# Side-chain replacements in an antibody Fv against a Lauvirus lau218 protein

Target, a putative phage protein from Lauvirus lau218, possibly a single domain: MKTQKTTIQKGILKIIKQVKNSTNGNPRFIIQIGDNKPMITKADVMGYEINNKSGRNVEVETRVLYGKVMATDWA

Starting Fv: VH: QVQLQQPGTELVKPGASVKLSCKASGYTSTDASMHWVKQRPGQGLEWIGHINIGNGKTNYNEKFKRMATLTVDKSSSTAYMQLSSLTSEDSAVYYCARSEDSDGSQMHYWGQGTSVTVSS VL: EIQMTQTTSSLSASLGDRVTISCRASQDISLNRNWYQQKPDGTVKLLIYYLILLMSGVPSRFSGSGSGTDYSLTISNLEQEDIATYFCQQWVNGRGTFGGGTKLEIK

This is the structural model for those sequences.
Amino acid sequence: MKTQKTTIQKGILKIIKQVKNSTNGNPRFIIQIGDNKPMITKADVMGYEINNKSGRNVEVETRVLYGKVMATDWA
Amino acid sequence: QVQLQQPGTELVKPGASVKLSCKASGYTSTDASMHWVKQRPGQGLEWIGHINIGNGKTNYNEKFKRMATLTVDKSSSTAYMQLSSLTSEDSAVYYCARSEDSDGSQMHYWGQGTSVTVSS
Amino acid sequence: EIQMTQTTSSLSASLGDRVTISCRASQDISLNRNWYQQKPDGTVKLLIYYLILLMSGVPSRFSGSGSGTDYSLTISNLEQEDIATYFCQQWVNGRGTFGGGTKLEIK
């Protein structure tokens, strides 16, 4: 098992687009935090809260999963 | 972190069948798909089909449906593609590529390819 | 059936240049659009998915863009390691279609 690196991005949450839901039906979004590069959300933790936080200053945990930078939780 | 191992070369006669293997290592996942891609010399990439590792469900490019059969052996973490009734036009490099996405659409990890030569 | 067209099959550029590789889909029906890099030794890697998202470890000089049926991959500050053939791909209805590829060479 290799160590997964977790980082925090801080800034204004912008929702760029909603994409195909996960296999379990959870919504997924392409988002941007401040001026950081866009990333995709991990399906089940953030997808139900994201609209309530759009346009707000947030702190987001990120991880690399399957070679993708993903937003995994609110910090 | 997934590695895909494919044999380097296969020599086959016209009219024969070949079964190509692709062994995954690094970890086991039930929500993954294995894709197969053809590339003739000097040509582009051509998607053949994919198989869901967990349930065995397949989807094929219609061009290959009559000659390609995708299977998986979960116990050995190995995916297979059988190609039947080979002709010289089937001489190509055949890649396996594994998708870890829930919809199976991005090919995250690629094998090095197997060079298949069909000659009499 | 969806067709993906890369009209430029070969492109020459100098080190440090900014290059743009174009791809056109026959229909605008999916955001699931990817870019792959194939090095001269045959090694293939996914660079960009969902049009704009970079895979981890891909240098920031790579970017994806596009709208409607027109997409592009841009490489700024071209480096020797960027010599490769670049393929676009669209995923629609459980099936993938690659473009014909654009071979990038250094003059």
């Amino acid at each position: 098992m290799k160590t997964q690196k977790t980082t925090i991005q801080k800034g204004i949450l912008k929702i760029i687009k909603q994409v195909k839901n996960s296999t379990n039906g959870n919504p997924r979004f392409i988002i941007q935090i401040g001026d950081n590069k866009p990333m995709i959300t991990k399906a089940d933790v953030m997808g139900y809260e994201i609209n309530n936080k759009s346009g707000r200053n947030v702190e987001v945990e990120t991880r690399v999963l399957y070679g993708k930078v993903m937003a995994t939780d609110w910090a | 972190q997934v590695q895909l191992q494919q044999p380097g070369t296969e020599l086959v006669k016209p009219g024969a069948s070949v079964k190509l293997s692709c062994k995954a290592s690094g970890y086991t996942s039930t929500d993954a798909s294995m894709h197969w891609v053809k590339q003739r010399p000097g040509q582009g990439l051509e998607w053949i089909g994919h198989i869901n590792i967990g349930n065995g469900k397949t989807n094929y490019n219609e061009k290959f449906k009559r000659m390609a059969t995708l299977t998986v052996d979960k116990s050995s973490s190995t995916a297979y593609m059988q190609l039947s009734s080979l002709t010289s036009e089937d001489s190509a490099v055949y890649y396996c590529a594994r998708s870890e996405d829930s919809d199976g659409s991005q090919m995250h990890y690629w094998g090095q390819g197997t060079s298949v030569t069909v000659s009499s | 059936e969806i067709q993906m067209t890369q009209t430029t099959s070969s492109l020459s550029a100098s080190l440090g240049d900014r290059v743009t590789i174009s791809c056109r889909a026959s229909q605008d029906i999916s955001l699931n659009r990817n870019w792959y890099q194939q090095k001269p030794d045959g090694t293939v890697k996914l660079l960009i998915y969902y049009l704009i998202l970079l895979m981890s470890g891909v240098p920031s000089r790579f970017s994806g863009s596009g709208s409607g049926t027109d997409y592009s991959l841009t490489i700024s500050n071209l480096e020797q390691e960027d010599i490769a053939t670049y393929f676009c791909q669209q995923w629609v209805n459980g099936r993938g279609t690659f473009g014909g590829g654009t071979k990038l060479e250094i003059k």

The site comprised target strands bearing K17, I30, I40 and K68, and loops bearing V19, R28, P38 and Y66. The Fv met it mainly through CDR-H3 and CDR-L2. All structures and binding changes here were computed, not observed in experiments. Numbering runs sequentially along each chain, and the parent sequence means the best design at that point.

## 1. CDR-L1 and CDR-L2

The first trial combined light-chain L31P, Y50K, L53Q and M55R. L31 had touched target K17, Y50 target V19, R28 and I40, L53 target I30 and P38 to I40, and M55 target G67 and K68. The model expected binding to fall sharply. No reliable pose emerged, plausibly because the set traded away nonpolar packing and brought positive charges to a basic surface.

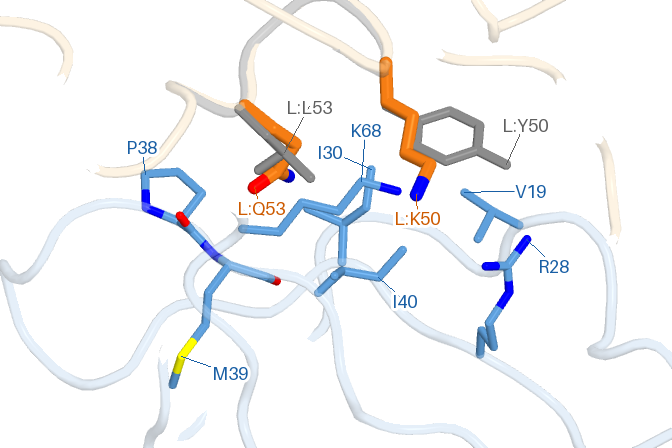
Light-chain Y50K and L53Q overlaid on the parent's pose near target V19, R28, I30 and I40, with old side chains gray, new ones orange and target residues blue. Each close-up shows one of several predicted models, with close polar atoms joined by dashes; the text goes by what most predictions agree on, which may be fewer bonds.

## 2. CDR-H3 and CDR-L2

Heavy-chain Y109I and light-chain L54E replaced residues that had only grazed the target, at Y66 and G67 and at K37 respectively. The predicted hold on the target was stronger, and both were kept. I109 made no lasting contact, while E54 packed against target K37 and formed a salt bridge with it, the likelier source of the gain.

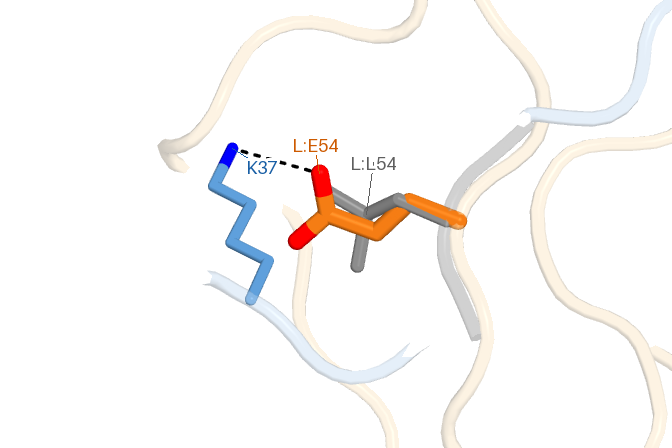
Light-chain L54E beside target K37.

## 3. CDR-H3 and the light-chain framework

Heavy-chain E100F and light-chain Y49F changed residues lying against target Y66 and K68, respectively. Predicted affinity decreased. Both phenylalanines kept those partners, though heavy-chain D103 stopped packing on target R28. The lost charge or hydroxyl may have mattered, but the contacts did not settle which.

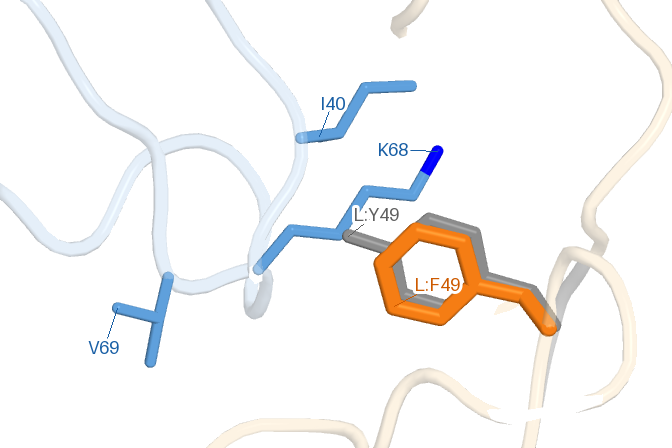
Light-chain Y49F near target I40, K68 and V69.

## 4. The light-chain framework and CDR-L2

Light-chain Y49 had rested on target K68, and L53 on target I30, P38 and M39. Once Y49E and L53D were made, the modelled interaction was severely undermined, with no dependable pose. Despite the nearby lysines, acids probably suited these packing positions poorly, since burying a carboxylate is costly.

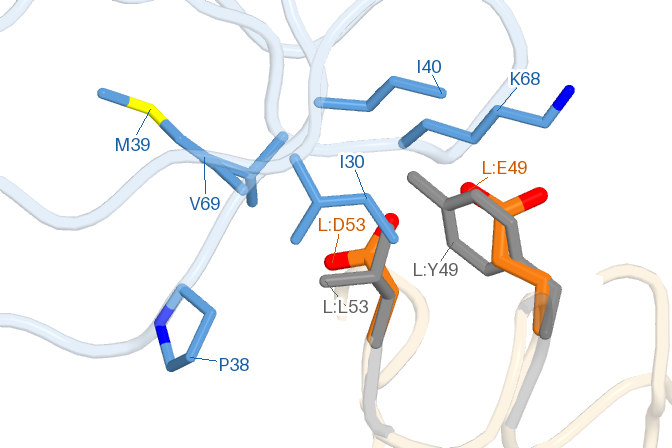
Light-chain L53D and Y49E overlaid on the parent's pose near target I30, P38, M39 and K68.

## 5. CDR-H3 and the light-chain framework

Heavy-chain H108F replaced a histidine that packed on target Y66 and hydrogen-bonded to its backbone, and light-chain Y49T replaced the ring against target K68. This variant was predicted to underperform the parent sequence. F108 lay on target Y66 and G67, but T49 scarcely reached K68, suggesting that threonine was too short.

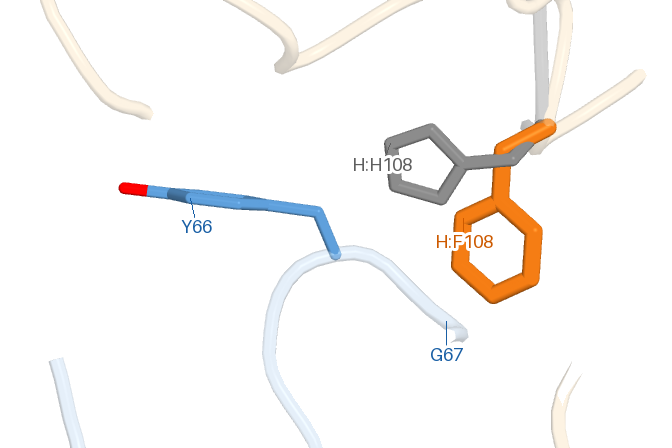
Heavy-chain H108F beside target Y66 and G67.

## 6. CDR-H3 and the light chain

Heavy-chain E100R came with light-chain L31I, Y49H and L53Q. The old residues had touched, in order, target Y66, K17, K68 and the patch around I30. Binding was expected to drop steeply. No pose was trustworthy, so added positive charge and lost nonpolar packing remained only possible causes.

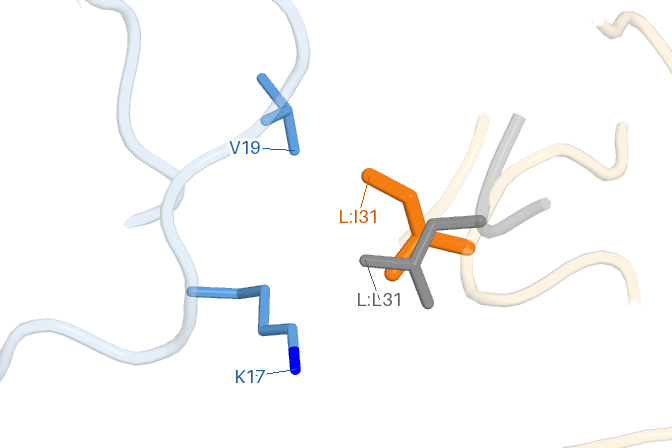
Light-chain L31I overlaid on the parent's pose near target K17 and V19.

## 7. CDR-H3 and CDR-L2

Heavy-chain D101N and light-chain E54D altered acids paired with target K68 and K37, respectively; D101 had also touched target Y66. The computed hold was weaker. N101 made a backbone hydrogen bond to target T23, and heavy-chain D103 took over the K68 bridge. D54 kept its salt bridge but lost its packing, so either the shorter acid or the rearranged CDR-H3 could have been responsible.

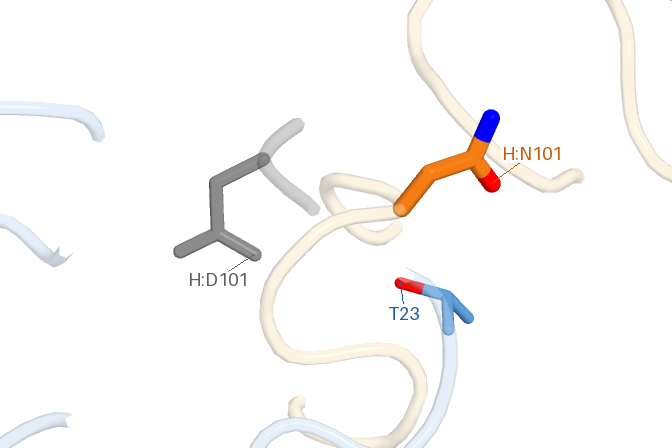
Heavy-chain D101N near target T23, with the earlier binder overlaid on the new pose.

## 8. CDR-H3

Heavy-chain S102Y and H108N replaced residues touching target S22 and Y66, respectively. Predicted affinity was roughly maintained, and the parent sequence stayed. Y102 only brushed target T23 and Y66, while N108 kept the hydrogen bond to the Y66 backbone. The added bulk apparently found little to pack against.

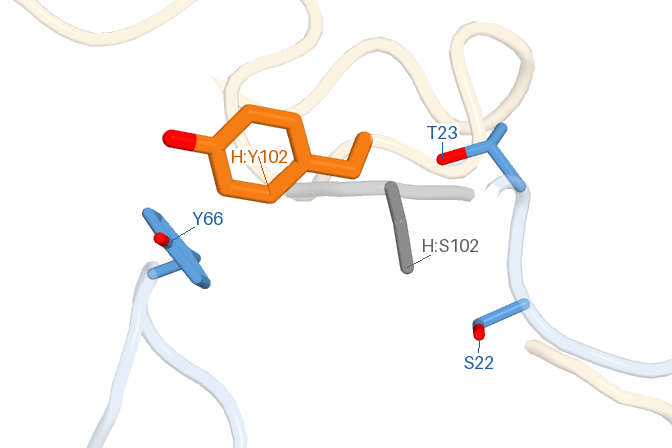
Heavy-chain S102Y near target S22, T23 and Y66.

## 9. CDR-H3

The same residues, facing target S22 and Y66, underwent heavy-chain S102E and H108F. The modelled interaction was strengthened, and both were carried forward. E102 packed on target S22 and A43 and hydrogen-bonded with T23 and the A43 backbone, while F108 lay on Y66. Glutamate's reach and polarity probably helped. The result also pointed to light-chain Y49T as the liability in trial 5.

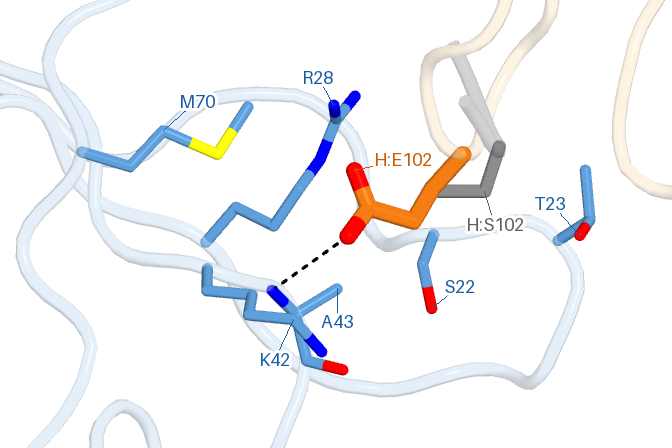
Heavy-chain S102E among target S22, T23, R28, K42 and A43.

## 10. CDR-H3 and the light-chain loops

Heavy-chain S105G accompanied light-chain L31I, I52F and G96A. L31 had packed on target K17 and I52 had grazed target I16 and I30; the others had no steady contact. This design was predicted to outperform the parent sequence and succeeded it.

I31 added target V19, and F52 packed on target I30 and P38. Fuller nonpolar packing was a plausible cause, but CDR-H3 also shifted: heavy-chain E102 moved onto target R28, and D103 displaced D101 at target K68.

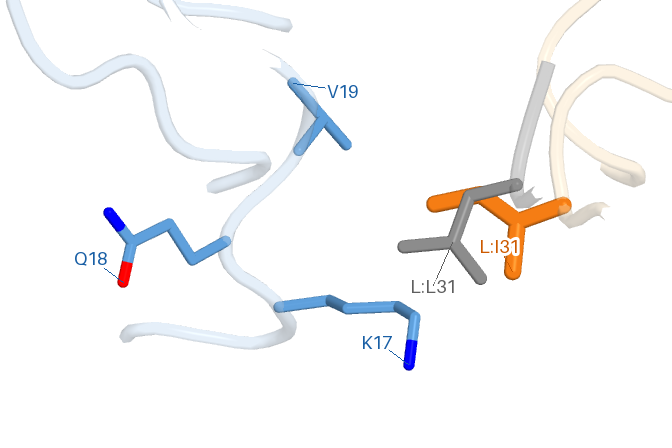
Light-chain L31I beside target K17, Q18 and V19.

## 11. CDR-H3, CDR-L1 and CDR-L2

Heavy-chain E100Y and F108I changed residues on target Y66. Alongside them, light-chain I31V replaced the contact with target K17 and V19, and F52W the contact with I30 and P38. The model expected a large loss of binding. Y100 stayed on Y66, but I108 hardly touched it, V31 lost V19, and W52 packed on target I16 instead. The combined loss of close fit may explain the result.

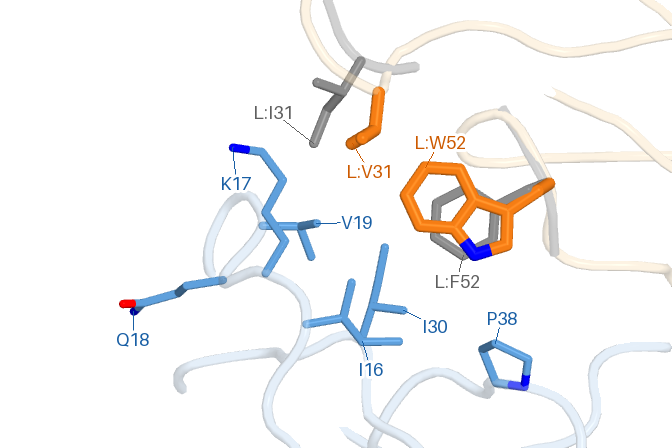
Light-chain F52W and I31V near target I16, K17, V19, I30 and P38.

## 12. Loops of both chains

This trial joined heavy-chain K57N and E102P with light-chain I31T and E54L. K57 had no steady contact, E102 had engaged target S22 and R28, I31 target K17 and V19, and E54 target K37. The predicted hold weakened. P102 still packed but lost the backbone hydrogen bond to R28, which proline cannot donate. T31 and L54 barely reached their lysines. Any of these losses could have contributed.

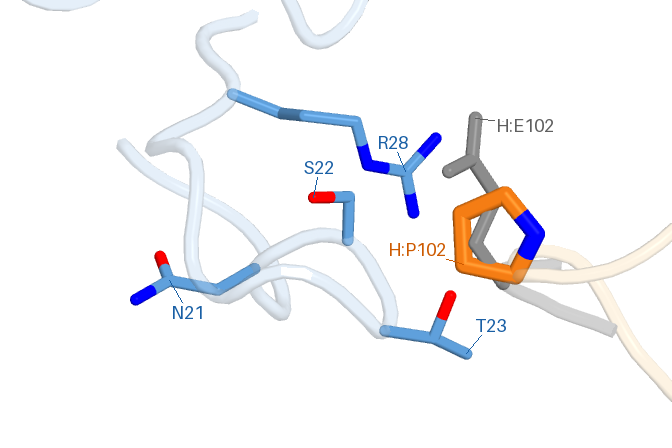
Heavy-chain E102P near target S22, T23 and R28.

## 13. CDR-H3 and CDR-L2

Heavy-chain F108Y and light-chain E54Q changed the partners of target Y66 and K37. Computed affinity was about the same, and neither was adopted. Y108 stayed on Y66, and Q54 packed on K37 with a hydrogen bond in place of the salt bridge. Length and polarity therefore seemed to matter more there than charge.

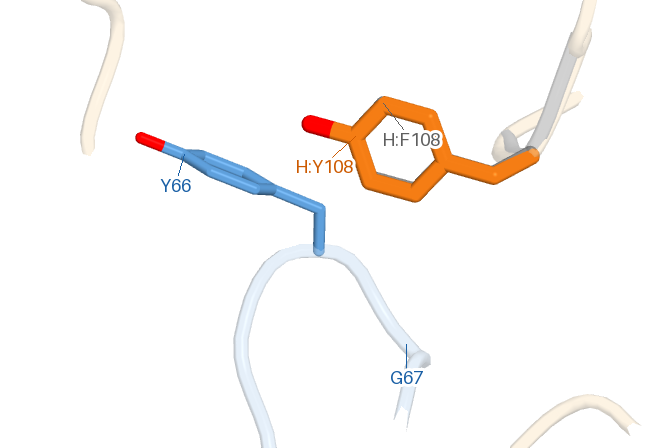
Heavy-chain F108Y beside target Y66 and G67.

## 14. The light-chain framework and CDR-L2

Light-chain Y49 and M55 had both packed on target K68, and M55 on G67 too. With Y49L and M55A, the predicted interaction was greatly undermined. L49 still met K68, but A55 lost it and merely grazed G67. The smaller side chains probably left this stretch poorly covered.

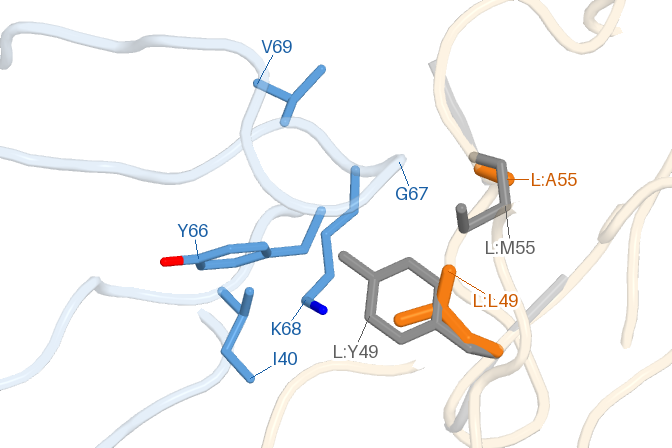
Light-chain Y49L and M55A near target I40, G67 and K68.

## 15. CDR-H3 and CDR-L2

Heavy-chain D101N and F108V came with light-chain Y50F and S56H. D101 had only skimmed target T23, F108 lay on target Y66, Y50 covered target V19, I30 and I40, and S56 met target V64 and G67. The variant was predicted to roughly match the parent sequence, which was retained.

V108 barely touched Y66, but F50 kept the same packing, suggesting that the hydroxyl was dispensable. H56 preserved the hydrogen bond to G67, which ran between backbones and needed no particular side chain.

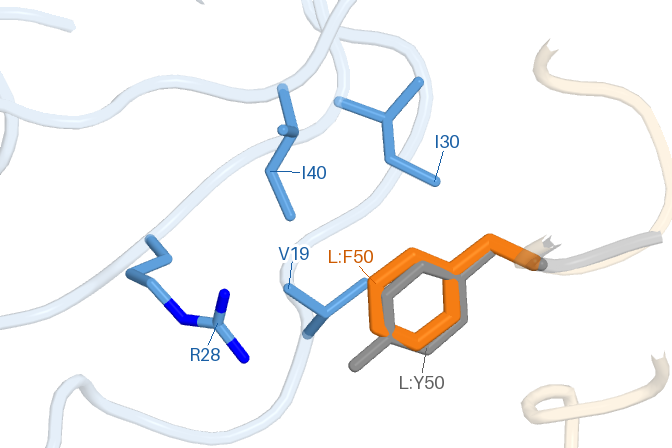
Light-chain Y50F among target V19, R28, I30 and I40.

## 16. CDR-L1 and CDR-L2

Light-chain I29T changed a residue without steady target contact, and L53V one that packed on target I30, P38 and M39. The model expected binding to rise, and both were kept. V53 touched only I30, while light-chain F52 gained target I16 and heavy-chain E102 formed a salt bridge with target R28. The smaller residue may have let its neighbours settle, though an indirect effect of T29 remained possible.

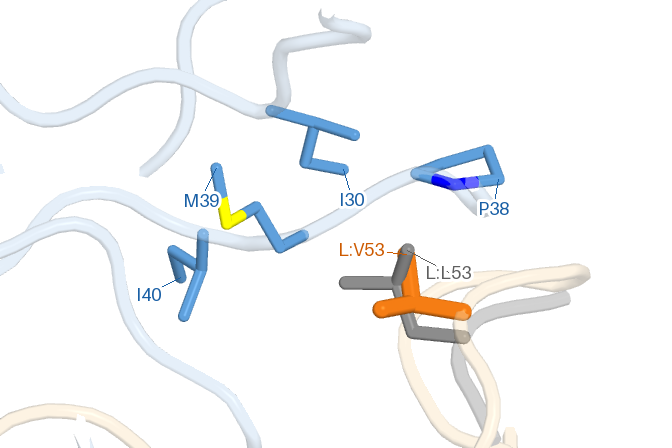
Light-chain L53V near target I30, P38, M39 and I40.

## 17. CDR-H3 and CDR-L2

Heavy-chain D101N, at a residue grazing target K20 and T23, was paired with light-chain Y50V, at the ring covering target V19, I30 and I40. The modelled hold was far weaker. N101 still brushed T23, but V50 reached only I30. Since D101N had been tolerated in trial 15, losing the ring was the likelier cause.

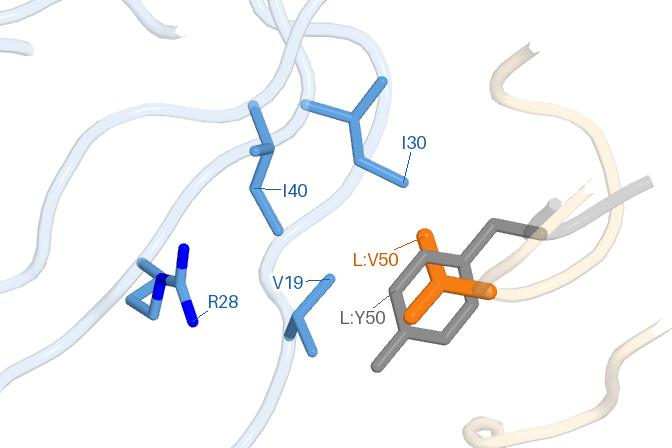
Light-chain Y50V among target V19, R28, I30 and I40.

## 18. CDR-H3 and CDR-L1

Heavy-chain F108W and light-chain I31W enlarged the residues on target Y66 and K17. Predicted affinity was essentially maintained, so the parent sequence stood. W108 added target G67 and W31 added target I30, but heavy-chain E102 lost its salt bridges to target R28 and K42, perhaps offsetting the extra packing.

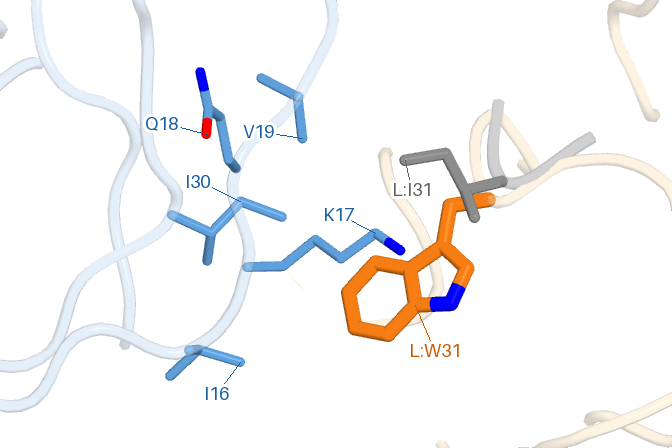
Light-chain I31W near target I16, K17, V19 and I30.

## The best design and what the target wants

The best design came from trial 16 and was predicted to bind far better than the start, with a confidently modelled interface. It carried heavy-chain S102E, S105G, H108F and Y109I, and light-chain I29T, L31I, I52F, L53V, L54E and G96A.

Final sequence: VH: QVQLQQPGTELVKPGASVKLSCKASGYTSTDASMHWVKQRPGQGLEWIGHINIGNGKTNYNEKFKRMATLTVDKSSSTAYMQLSSLTSEDSAVYYCARSEDEDGGQMFIWGQGTSVTVSS VL: EIQMTQTTSSLSASLGDRVTISCRASQDTSINRNWYQQKPDGTVKLLIYYLFVEMSGVPSRFSGSGSGTDYSLTISNLEQEDIATYFCQQWVNGRATFGGGTKLEIK

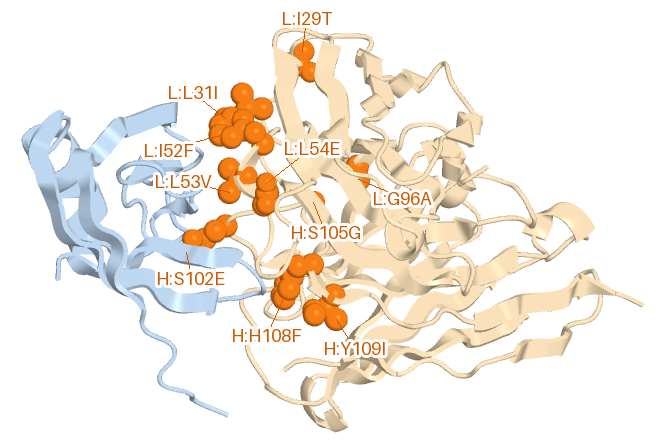
The final complex, with the target pale blue, the binder pale orange and side chains differing from the start as orange spheres.

The predictions favored a nonpolar light-chain surface over target I16, V19, I30, P38 and I40: an aromatic ring at 50, phenylalanine at 52 and valine at 53, with isoleucine at 31 against target K17. Light-chain Y49 and M55 covered target K68, and the backbone at 56 bonded to target G67.

Around that surface, they favored acids facing basic residues: heavy-chain E102 and D103 for target R28, K42 and K68, and light-chain glutamate, or glutamine, at 54 for target K37. Beside target Y66, heavy-chain 108 accepted varied side chains, whereas every variant replacing E100 fared worse.

The predictions argued against shrinking light-chain 49, 50 or 55, putting polar groups at light-chain 53, and adding positive charge. Every trial combined replacements, so these preferences remained inferences.